# Designing an antibody Fv against nucleoside diphosphate kinase

The target is nucleoside diphosphate kinase from the Cyanobacteriota/Melainabacteria group.

Target sequence: MPEKTFFLIKPDGVARRLEEEIFDRVEKGGLKIVLRKKTVLTLEQAGNLYKPHFGKEFYPGLIEFITSGPVIACVVEGEQAVYYLRNLMGDTDPLKAKPGTIRGDLREDEVINNHGSIKNLVHGSDSPDSAEREIAIFFKEINL

Starting Fv, numbered sequentially along each chain: VH: QITLKESGPTLVKPTQTLTLTCTVSGFTKYYHAYHWIRQPPGKALEWLGVIYYGDIKGYNAAFMSRLTITKDNSKNQVVLTMNNMDPVDTATYYCARDGISTDALAYWGQGTLVTVSS VL: DIQMTQSPSSLSASVGDRVTITCKASQDIYGRVAWYQQKPGKAPKLLIYDASDRFTGVPDRFSGSGYGTDFTFTISSLQPEDIATYFCQQTGDLPPTFGQGTKLEIK

Predicted complex (target, then binder):
């Protein structure tokens, strides 16, 4: 079975209608989007997603941003999907993200949102363990 | 443009297995999901299930014991199999594809009426 | 499952009239509503998604509004070709669920 990872298009990516371009880039990178749904995160889901950041000064702004509008939650599959998806996404700071990456190519001129967090379009799991946990937050009703 | 077309028998007898094929032509992507929906005469739409890329599926709990959805990507076909048909299963059966930005059933086949009677 | 309760079940109006149909969700679905038109003998056709956004090619006279649990679909000036049944649908959770429909007739 190919490795699975969690991928999320954040409210800024959805508001800018970048979903198909982002998905096409994921596909061009040799990865497959095998499951997706459009949703608005509950506070519980946002808290579970960003649990590792609880207590940091930027945490409240992060929760406000990720719950501020619709997102696309996805399961992405491929060889070393956790690693290659994050490479495809680019640096967390879009101003440092290289050309050819999602964040580098699609960044806005102003990269700080109205909630004090970075507008960086997408989220990808940072490890296989994080991927398993994050998939379960959004897709528990689907047997993967 | 995308086109969906349902095909299969229009008459089945009680207890028989229904097999319907949705043939998809035109623009497709791996991340498109396909749904089956039915509409009994004069009644509301009933969602039956969805299939995503690969073998990832979701079914309406009311039908899942006798319902199977499969996909043949090489033929662009989505197949509905429904066992143990009963006269109450008489309906028009539709396949549909969702829209990514809409997250709604953006593209529908014309539908096929299936009558279950002895 | 999220129940979608639609009203009225039928209505009759004249060409040029403003028509309003409502849909209520059994729980908060934010703006996750679609509206469909189904003409006699035809498949449903997507008109509105995300409560208020028109799908490609849908005339301006069709609009939607609402957030949370209460949603409204409007035809601003009814045309003869608008004879159909109209359905709402919640699009946020599996299983997606539909309202029972509103049959629209022209006087």
């Amino acid at each position: 079975m190919p490795e699975k990872t969690f991928f999320l298009i954040k409210p800024d990516g959805v508001a800018r209608r970048l979903e198909e371009e982002i998905f096409d880039r994921v596909e061009k990178g040799g990865l497959k989007i095998v499951l997706r749904k459009k949703t608005v995160l509950t506070l519980e889901q946002a808290g579970n997603l960003y649990k590792p950041h609880f207590g940091k000064e930027f945490y409240p702004g992060l929760i406000e941003f990720i719950t501020s509008g619709p997102v696309i939650a996805c399961v992405v599959e491929g060889e070393q999907a956790v690693y290659y998806l994050r490479n495809l996404m680019g640096d967390t700071d879009p101003l440092k993200a290289k050309p050819g990456t999602i964040r580098g190519d699609l960044r806005e001129d102003e990269v700080i949102n109205n909630h004090g967090s970075i507008k960086n379009l997408v989220h990808g799991s940072d490890s296989p363990d994080s991927a398993e946990r994050e998939i379960a937050i959004f897709f528990k009703e689907i047997n993967l | 443009q995308i086109t969906l077309k349902e095909s299969g028998p229009t008459l089945v007898k009680p207890t028989q297995t229904l097999t319907l094929t949705c043939t998809v032509s035109g623009f497709t992507k791996y991340y498109h999901a396909y749904h089956w929906i039915r509409q009994p005469p004069g009644k509301a739409l009933e969602w039956l299930g969805v299939i995503y890329y690969g073998d990832i599926k979701g079914y309406n709990a009311a039908f899942m014991s006798r319902l199977t959805i499969t996909k043949d990507n090489s033929k662009n076909q989505v197949v509905l199999t429904m066992n143990n048909m009963d006269p109450v299963d008489t309906a028009t059966y539709y396949c549909a594809r969702d829209g990514i930005s809409t997250d709604a059933l953006a593209y529908w086949g014309q539908g096929t009426l299936v009558t279950v009677s002895s | 499952d999220i129940q979608m309760t639609q009203s009225p079940s039928s209505l009759s109006a004249s060409v040029g009239d403003r028509v309003t149909i409502t849909c209520k969700a059994s729980q908060d679905i934010y703006g996750r509503v679609a509206w469909y038109q189904q003409k006699p003998g035809k498949a449903p056709k997507l008109l509105i998604y995300d409560a208020s956004d028109r799908f490609t090619g849908v005339p301006d006279r069709f609009s939607g509004s609402g957030y949370g649990t209460d949603f409204t679909f409007t035809i601003s000036s009814l045309q003869p070709e608008d004879i159909a049944t109209y359905f709402c649908q919640q699009t946020g959770d599996l299983p997606p669920t539909f309202g029972q429909g509103t049959k629209l007739e022209i006087k």

Every structure and change in binding described here is a computed estimate, plausible but never measured.

## 1. Heavy-chain Y30S

Problem: What happens when Y30S shrinks a CDR-H1 tyrosine to serine?

Solution: Predicted affinity rises sharply, and this candidate becomes the baseline. The tyrosine rests against target Glu27 and Lys32. Serine keeps the Lys32 contact and forms hydrogen bonds with Glu27 and the backbone of target Ile33. Its hydroxyl sits close to the main chain, which probably lets it reach partners that the long ring overshoots.

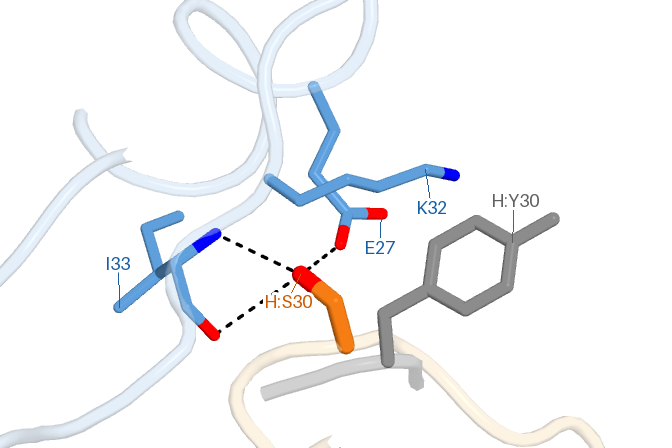
Heavy-chain Y30S, with the old side chain in gray, the new one in orange, and target Glu27, Lys32 and Ile33 in blue. Dashes in these pictures mark polar contacts in a single prediction; the discussion ignores those that don't recur across predictions.

## 2. Heavy-chain S101F

Problem: How does CDR-H3 respond when S101F introduces an aromatic ring?

Solution: Predicted affinity falls, so serine stays. Both residues use their backbone to hydrogen-bond with target Lys38, and the ring adds no contact. Nearby, heavy-chain Ile100 loses its packing against target Arg36, as does heavy-chain Asp103 against Lys38. The added bulk may unsettle the loop.

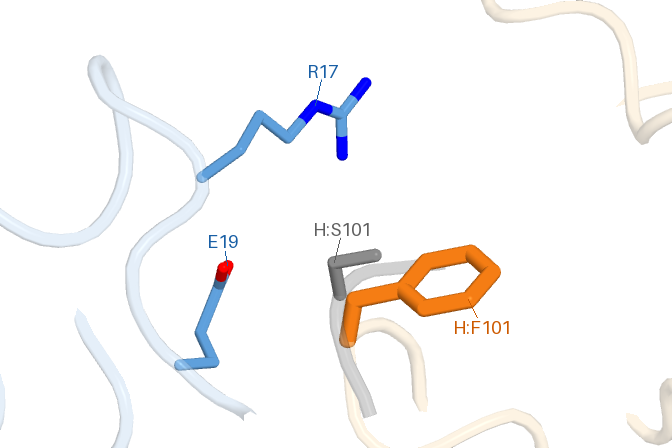
Heavy-chain S101F beside target Arg17 and Glu19.

## 3. Heavy-chain K57F

Problem: What comes of trading a CDR-H2 charge for a ring with K57F?

Solution: The candidate shows little change in predicted affinity and is set aside. Lysine only grazes target Ile142 and Asn143, while phenylalanine settles against Asn143. Closer contact with this polar residue near the target's C-terminus seems to be worth little.

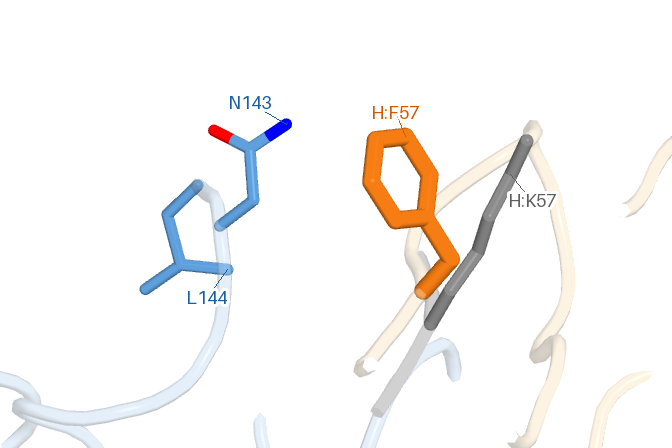
Heavy-chain K57F near target Asn143 and Leu144.

## 4. Heavy-chain S101V

Problem: How does a compact, branched side chain fare in CDR-H3 with S101V?

Solution: The substitution lowers predicted affinity, and the baseline stands. The backbone hydrogen bond to target Lys38 survives, so the contacts do not explain the fall. Valine and phenylalanine are both larger and less polar than serine, suggesting that this position prefers small size, polarity or both.

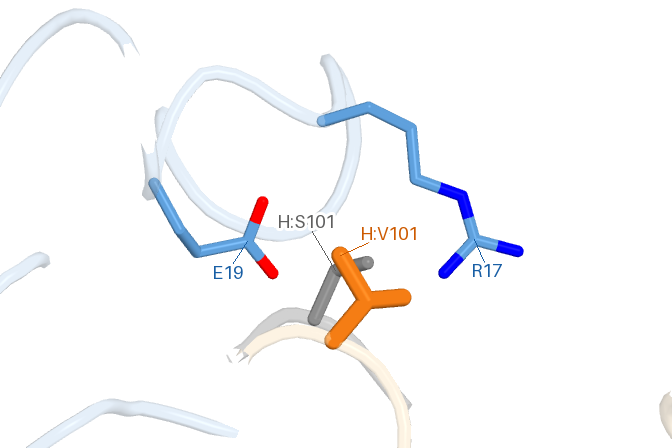
Heavy-chain S101V with target Arg17 and Glu19.

## 5. Heavy-chain I100G

Problem: What if I100G removes a CDR-H3 side chain altogether?

Solution: Predicted affinity holds roughly level, and isoleucine is retained. Its packing against target Glu19, Phe23 and Arg36 gives way to a hydrogen bond from the glycine backbone to Arg36.

The neighbors also change partners. Heavy-chain Ser101 releases target Lys38 and leans on Glu19. Heavy-chain Asp103 gains a salt bridge to Arg36 and swaps its packing against Lys38 for a hydrogen bond to that residue's backbone. These gains plausibly offset the losses.

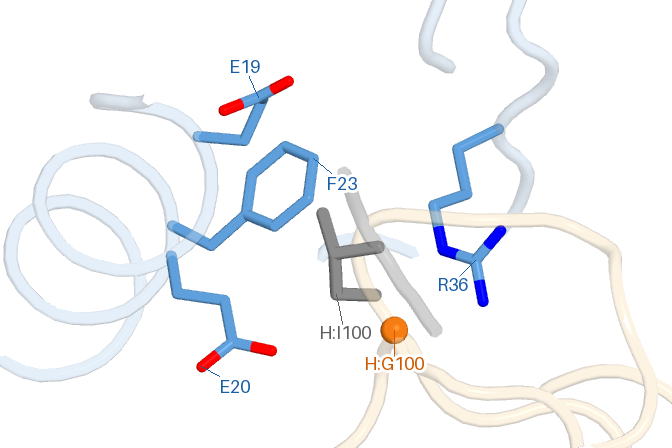
Heavy-chain I100G among target Glu19, Glu20, Phe23 and Arg36.

## 6. Light-chain G92L

Problem: What follows when G92L gives a CDR-L3 position a hydrophobic side chain?

Solution: A rise in predicted affinity makes this the new baseline. Glycine has no lasting contact with the target, and leucine only brushes target Lys38 and Thr39. Elsewhere, light-chain Tyr30 comes to rest on target Val40, while heavy-chain Asp103 gains a salt bridge to target Arg36 and a hydrogen bond to the Lys38 backbone. The benefit may be indirect, since replacing a flexible glycine can steady the surrounding loops.

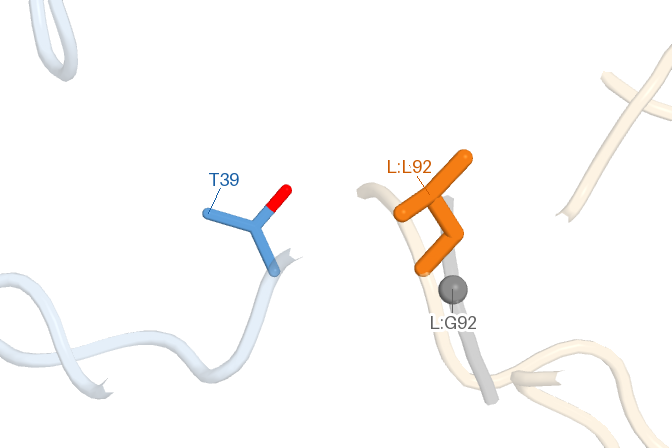
Light-chain G92L next to target Thr39.

## 7. Light-chain R32F

Problem: What does R32F, from arginine to phenylalanine, do in CDR-L1?

Solution: Predicted affinity rises, and the substitution is carried forward. Arginine lies against target Lys38, bringing positive charges together. Phenylalanine keeps that packing and extends it to target Thr39, Val40 and Pro70, although heavy-chain Asp103 no longer packs against Lys38. Relief of repulsion and a broader nonpolar fit probably both contribute.

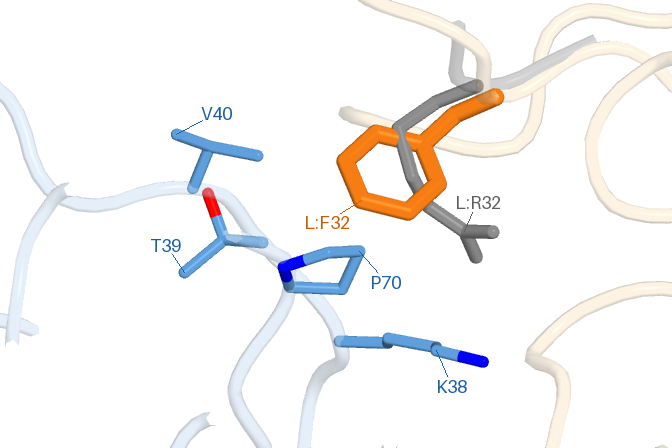
Light-chain R32F with target Lys38, Thr39, Val40 and Pro70.

## 8. Heavy-chain I56F

Problem: Does enlarging a hydrophobic CDR-H2 residue through I56F make a difference?

Solution: Predicted affinity barely moves, so the baseline keeps isoleucine. Both side chains cover target Val34, Leu35 and Leu144, and the ring also reaches target Lys4. Isoleucine apparently serves this hydrophobic patch well enough already.

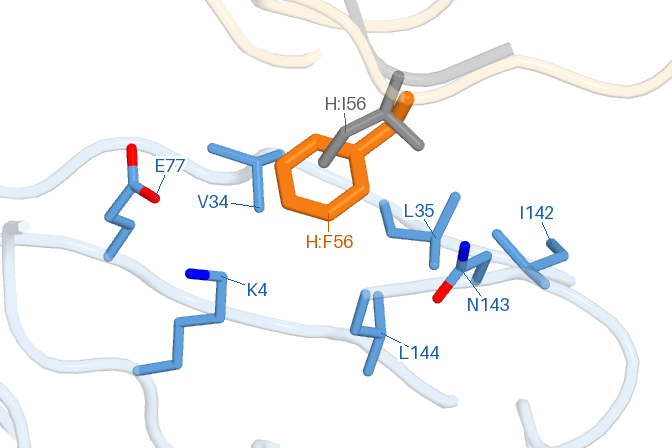
Heavy-chain I56F amid target residues including Lys4, Val34, Leu35 and Leu144.

## 9. Heavy-chain Y31A

Problem: What is the effect of Y31A, which cuts a CDR-H1 side chain back to a methyl group?

Solution: There is no clear shift in predicted affinity, and tyrosine stays. Alanine gives up packing against target Phe23 and Glu27 and a hydrogen bond to target Asp24. It still touches target Ile33, and its backbone still bonds to target Arg36. Meanwhile, heavy-chain Lys29 leaves Glu27, and heavy-chain Ser101 trades its hydrogen bond to target Glu19 for packing. Despite its many contacts, the ring appears dispensable.

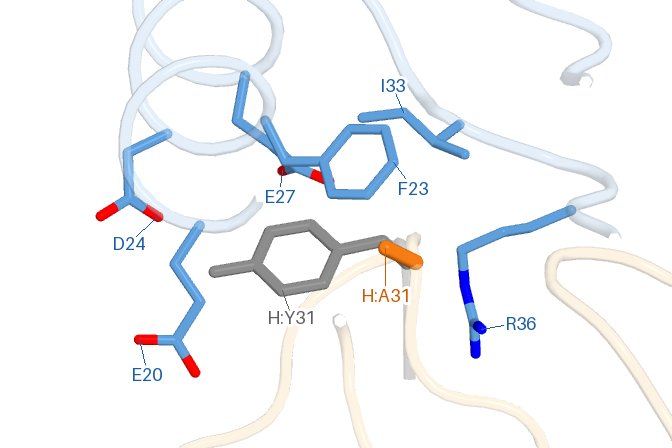
Heavy-chain Y31A with target Glu20, Phe23, Asp24, Glu27, Ile33 and Arg36.

## 10. Heavy-chain Y31R

Problem: What if Y31R puts a positive charge at the same CDR-H1 position?

Solution: Predicted affinity is again about the same, leaving the baseline in place. Arginine preserves the tyrosine's packing and backbone bond to target Arg36. It adds salt bridges to target Glu20 and Glu27, plus a backbone hydrogen bond to Glu27. The bond to target Asp24 disappears, as does that between heavy-chain Ser101 and target Glu19. Charged groups must shed water to pair up, which may cancel much of their attraction.

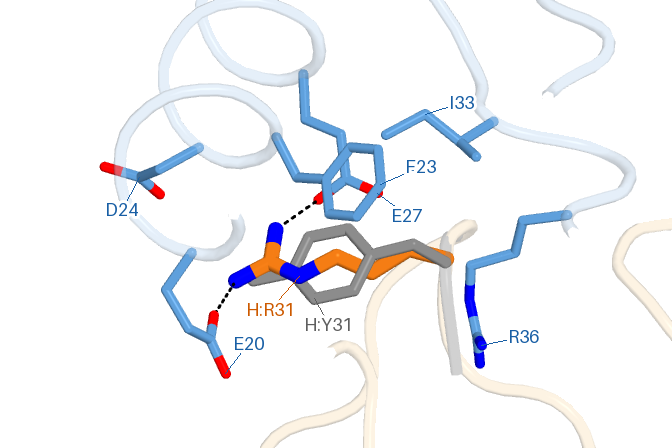
Heavy-chain Y31R among target Glu20, Phe23, Asp24, Glu27, Ile33 and Arg36.

## 11. Heavy-chain A33Q

Problem: How does a longer, polar CDR-H1 side chain perform with A33Q?

Solution: This candidate roughly matches the baseline's predicted affinity and is not adopted. Alanine hardly reaches target Arg36, whereas glutamine lies against it and hydrogen-bonds to its backbone. However, heavy-chain Ile56 loses its packing with target Leu144, and heavy-chain Ile100 with target Glu19, perhaps making an even trade.

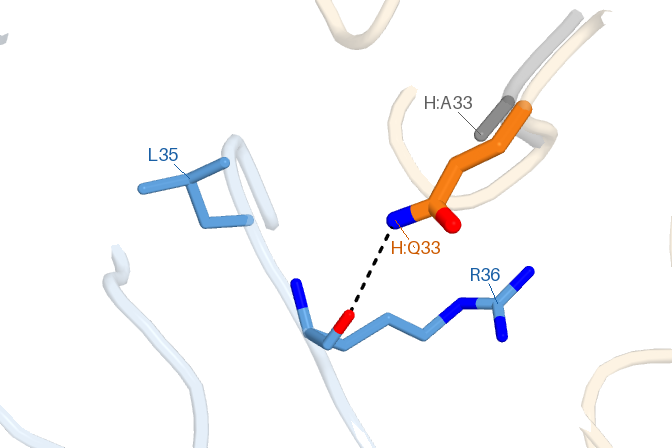
Heavy-chain A33Q beside target Leu35 and Arg36.

## 12. Heavy-chain G99Y

Problem: What results when G99Y replaces a CDR-H3 glycine with tyrosine?

Solution: Glycine is kept, as predicted affinity is essentially unchanged. It skims target Arg36, while tyrosine finds no stable partner on the target. Hydrogen bonds from heavy-chain Ser101 to target Glu19 and from heavy-chain Asp103 to the backbone of target Lys38 are lost. The contacts do not show why this costs so little.

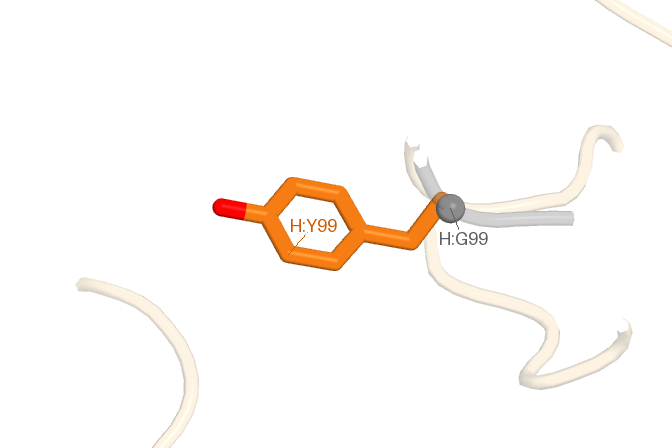
Heavy-chain G99Y, with no target residue near enough to appear.

## 13. Light-chain F32Y

Problem: What does adding a hydroxyl to the CDR-L1 ring through F32Y do?

Solution: Predicted affinity falls steeply, and phenylalanine remains. Where phenylalanine spans target Lys38, Thr39, Val40 and Pro70, tyrosine holds only Thr39. Packing also disappears between light-chain Tyr30 and Val40, light-chain Leu92 and Thr39, and heavy-chain Ile100 and target Glu19. The hydroxyl may lack room or a bonding partner and so displace the ring. Together with the arginine result, this suggests a site suited to a fully nonpolar side chain.

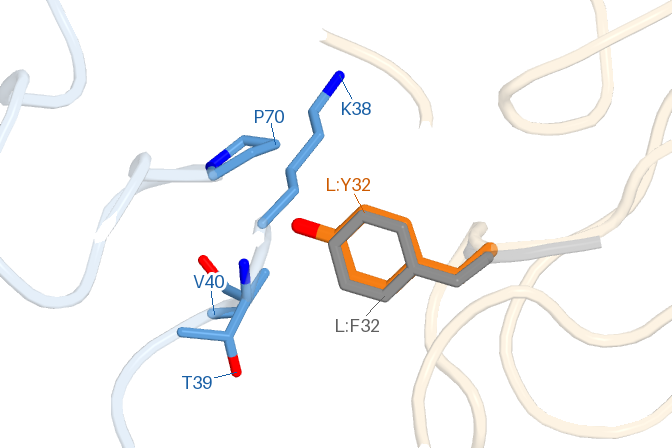
Light-chain F32Y beside target Lys38, Thr39, Val40 and Pro70.

## 14. Light-chain D50F

Problem: What happens when D50F exchanges a CDR-L2 aspartate for phenylalanine?

Solution: A large fall in predicted affinity leaves the baseline as it is. Aspartate forms a salt bridge with target Lys38, which the ring replaces with packing against target Pro70. Light-chain Phe32 loses Pro70 and light-chain Leu92 loses target Thr39, although heavy-chain Asp103 regains packing against Lys38. The substitution probably both deprives the lysine of a countercharge and crowds Phe32.

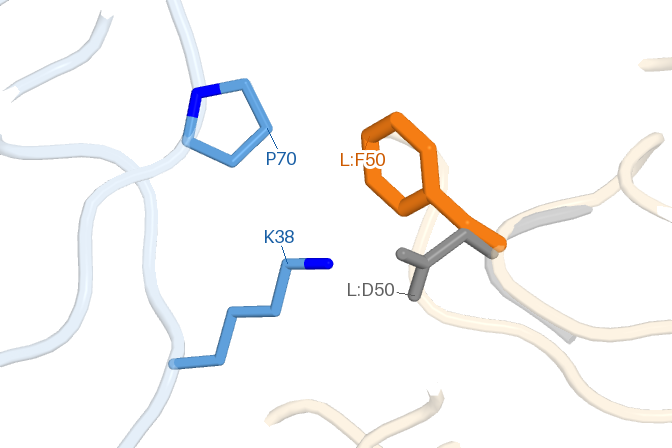
Light-chain D50F with target Lys38 and Pro70.

## What this target wants from a binder

The best design combines heavy-chain Y30S with light-chain G92L and R32F. Its predicted affinity is far above that of the start, and its interface is modelled with confidence.

Final Fv: VH: QITLKESGPTLVKPTQTLTLTCTVSGFTKSYHAYHWIRQPPGKALEWLGVIYYGDIKGYNAAFMSRLTITKDNSKNQVVLTMNNMDPVDTATYYCARDGISTDALAYWGQGTLVTVSS VL: DIQMTQSPSSLSASVGDRVTITCKASQDIYGFVAWYQQKPGKAPKLLIYDASDRFTGVPDRFSGSGYGTDFTFTISSLQPEDIATYFCQQTLDLPPTFGQGTKLEIK

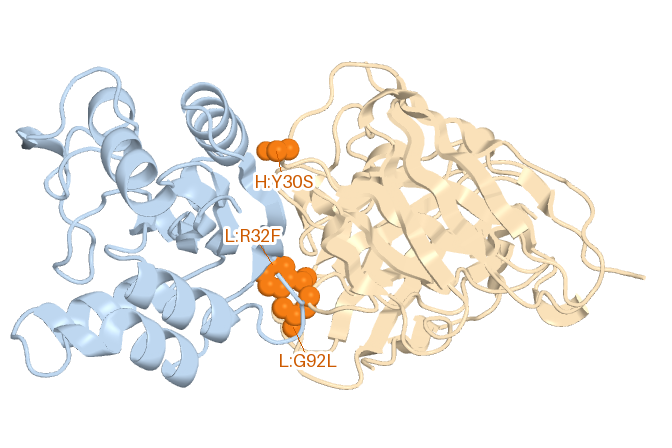
The whole final complex, with the target in pale blue, the binder in pale orange, and side chains that differ from the start as orange spheres.

Around target Lys38, Thr39, Val40 and Pro70, the predictions favor an acid at light-chain position 50, a nonpolar ring at light-chain 32, and leucine over glycine at light-chain 92. They also favor small, polar serine at heavy-chain 30, facing target Glu27 and Ile33, and at heavy-chain 101.

The modelled interface further rests on heavy-chain Asp98 and Asp103 pairing with target Arg36, and on heavy-chain Tyr52, Tyr53 and Ile56 covering the strand around target Val34 and Leu35. Of these binder residues, only Ile56 is tested by substitution.

The predictions argue against arginine or tyrosine at light-chain 32, a ring in place of the acid at light-chain 50, and larger hydrophobic residues at heavy-chain 101. The substitutions tried at heavy-chain 31, 33, 56, 57, 99 and 100 leave predicted affinity about level, even when they add contacts, so each new contact should be weighed against what the rest of the interface gives up.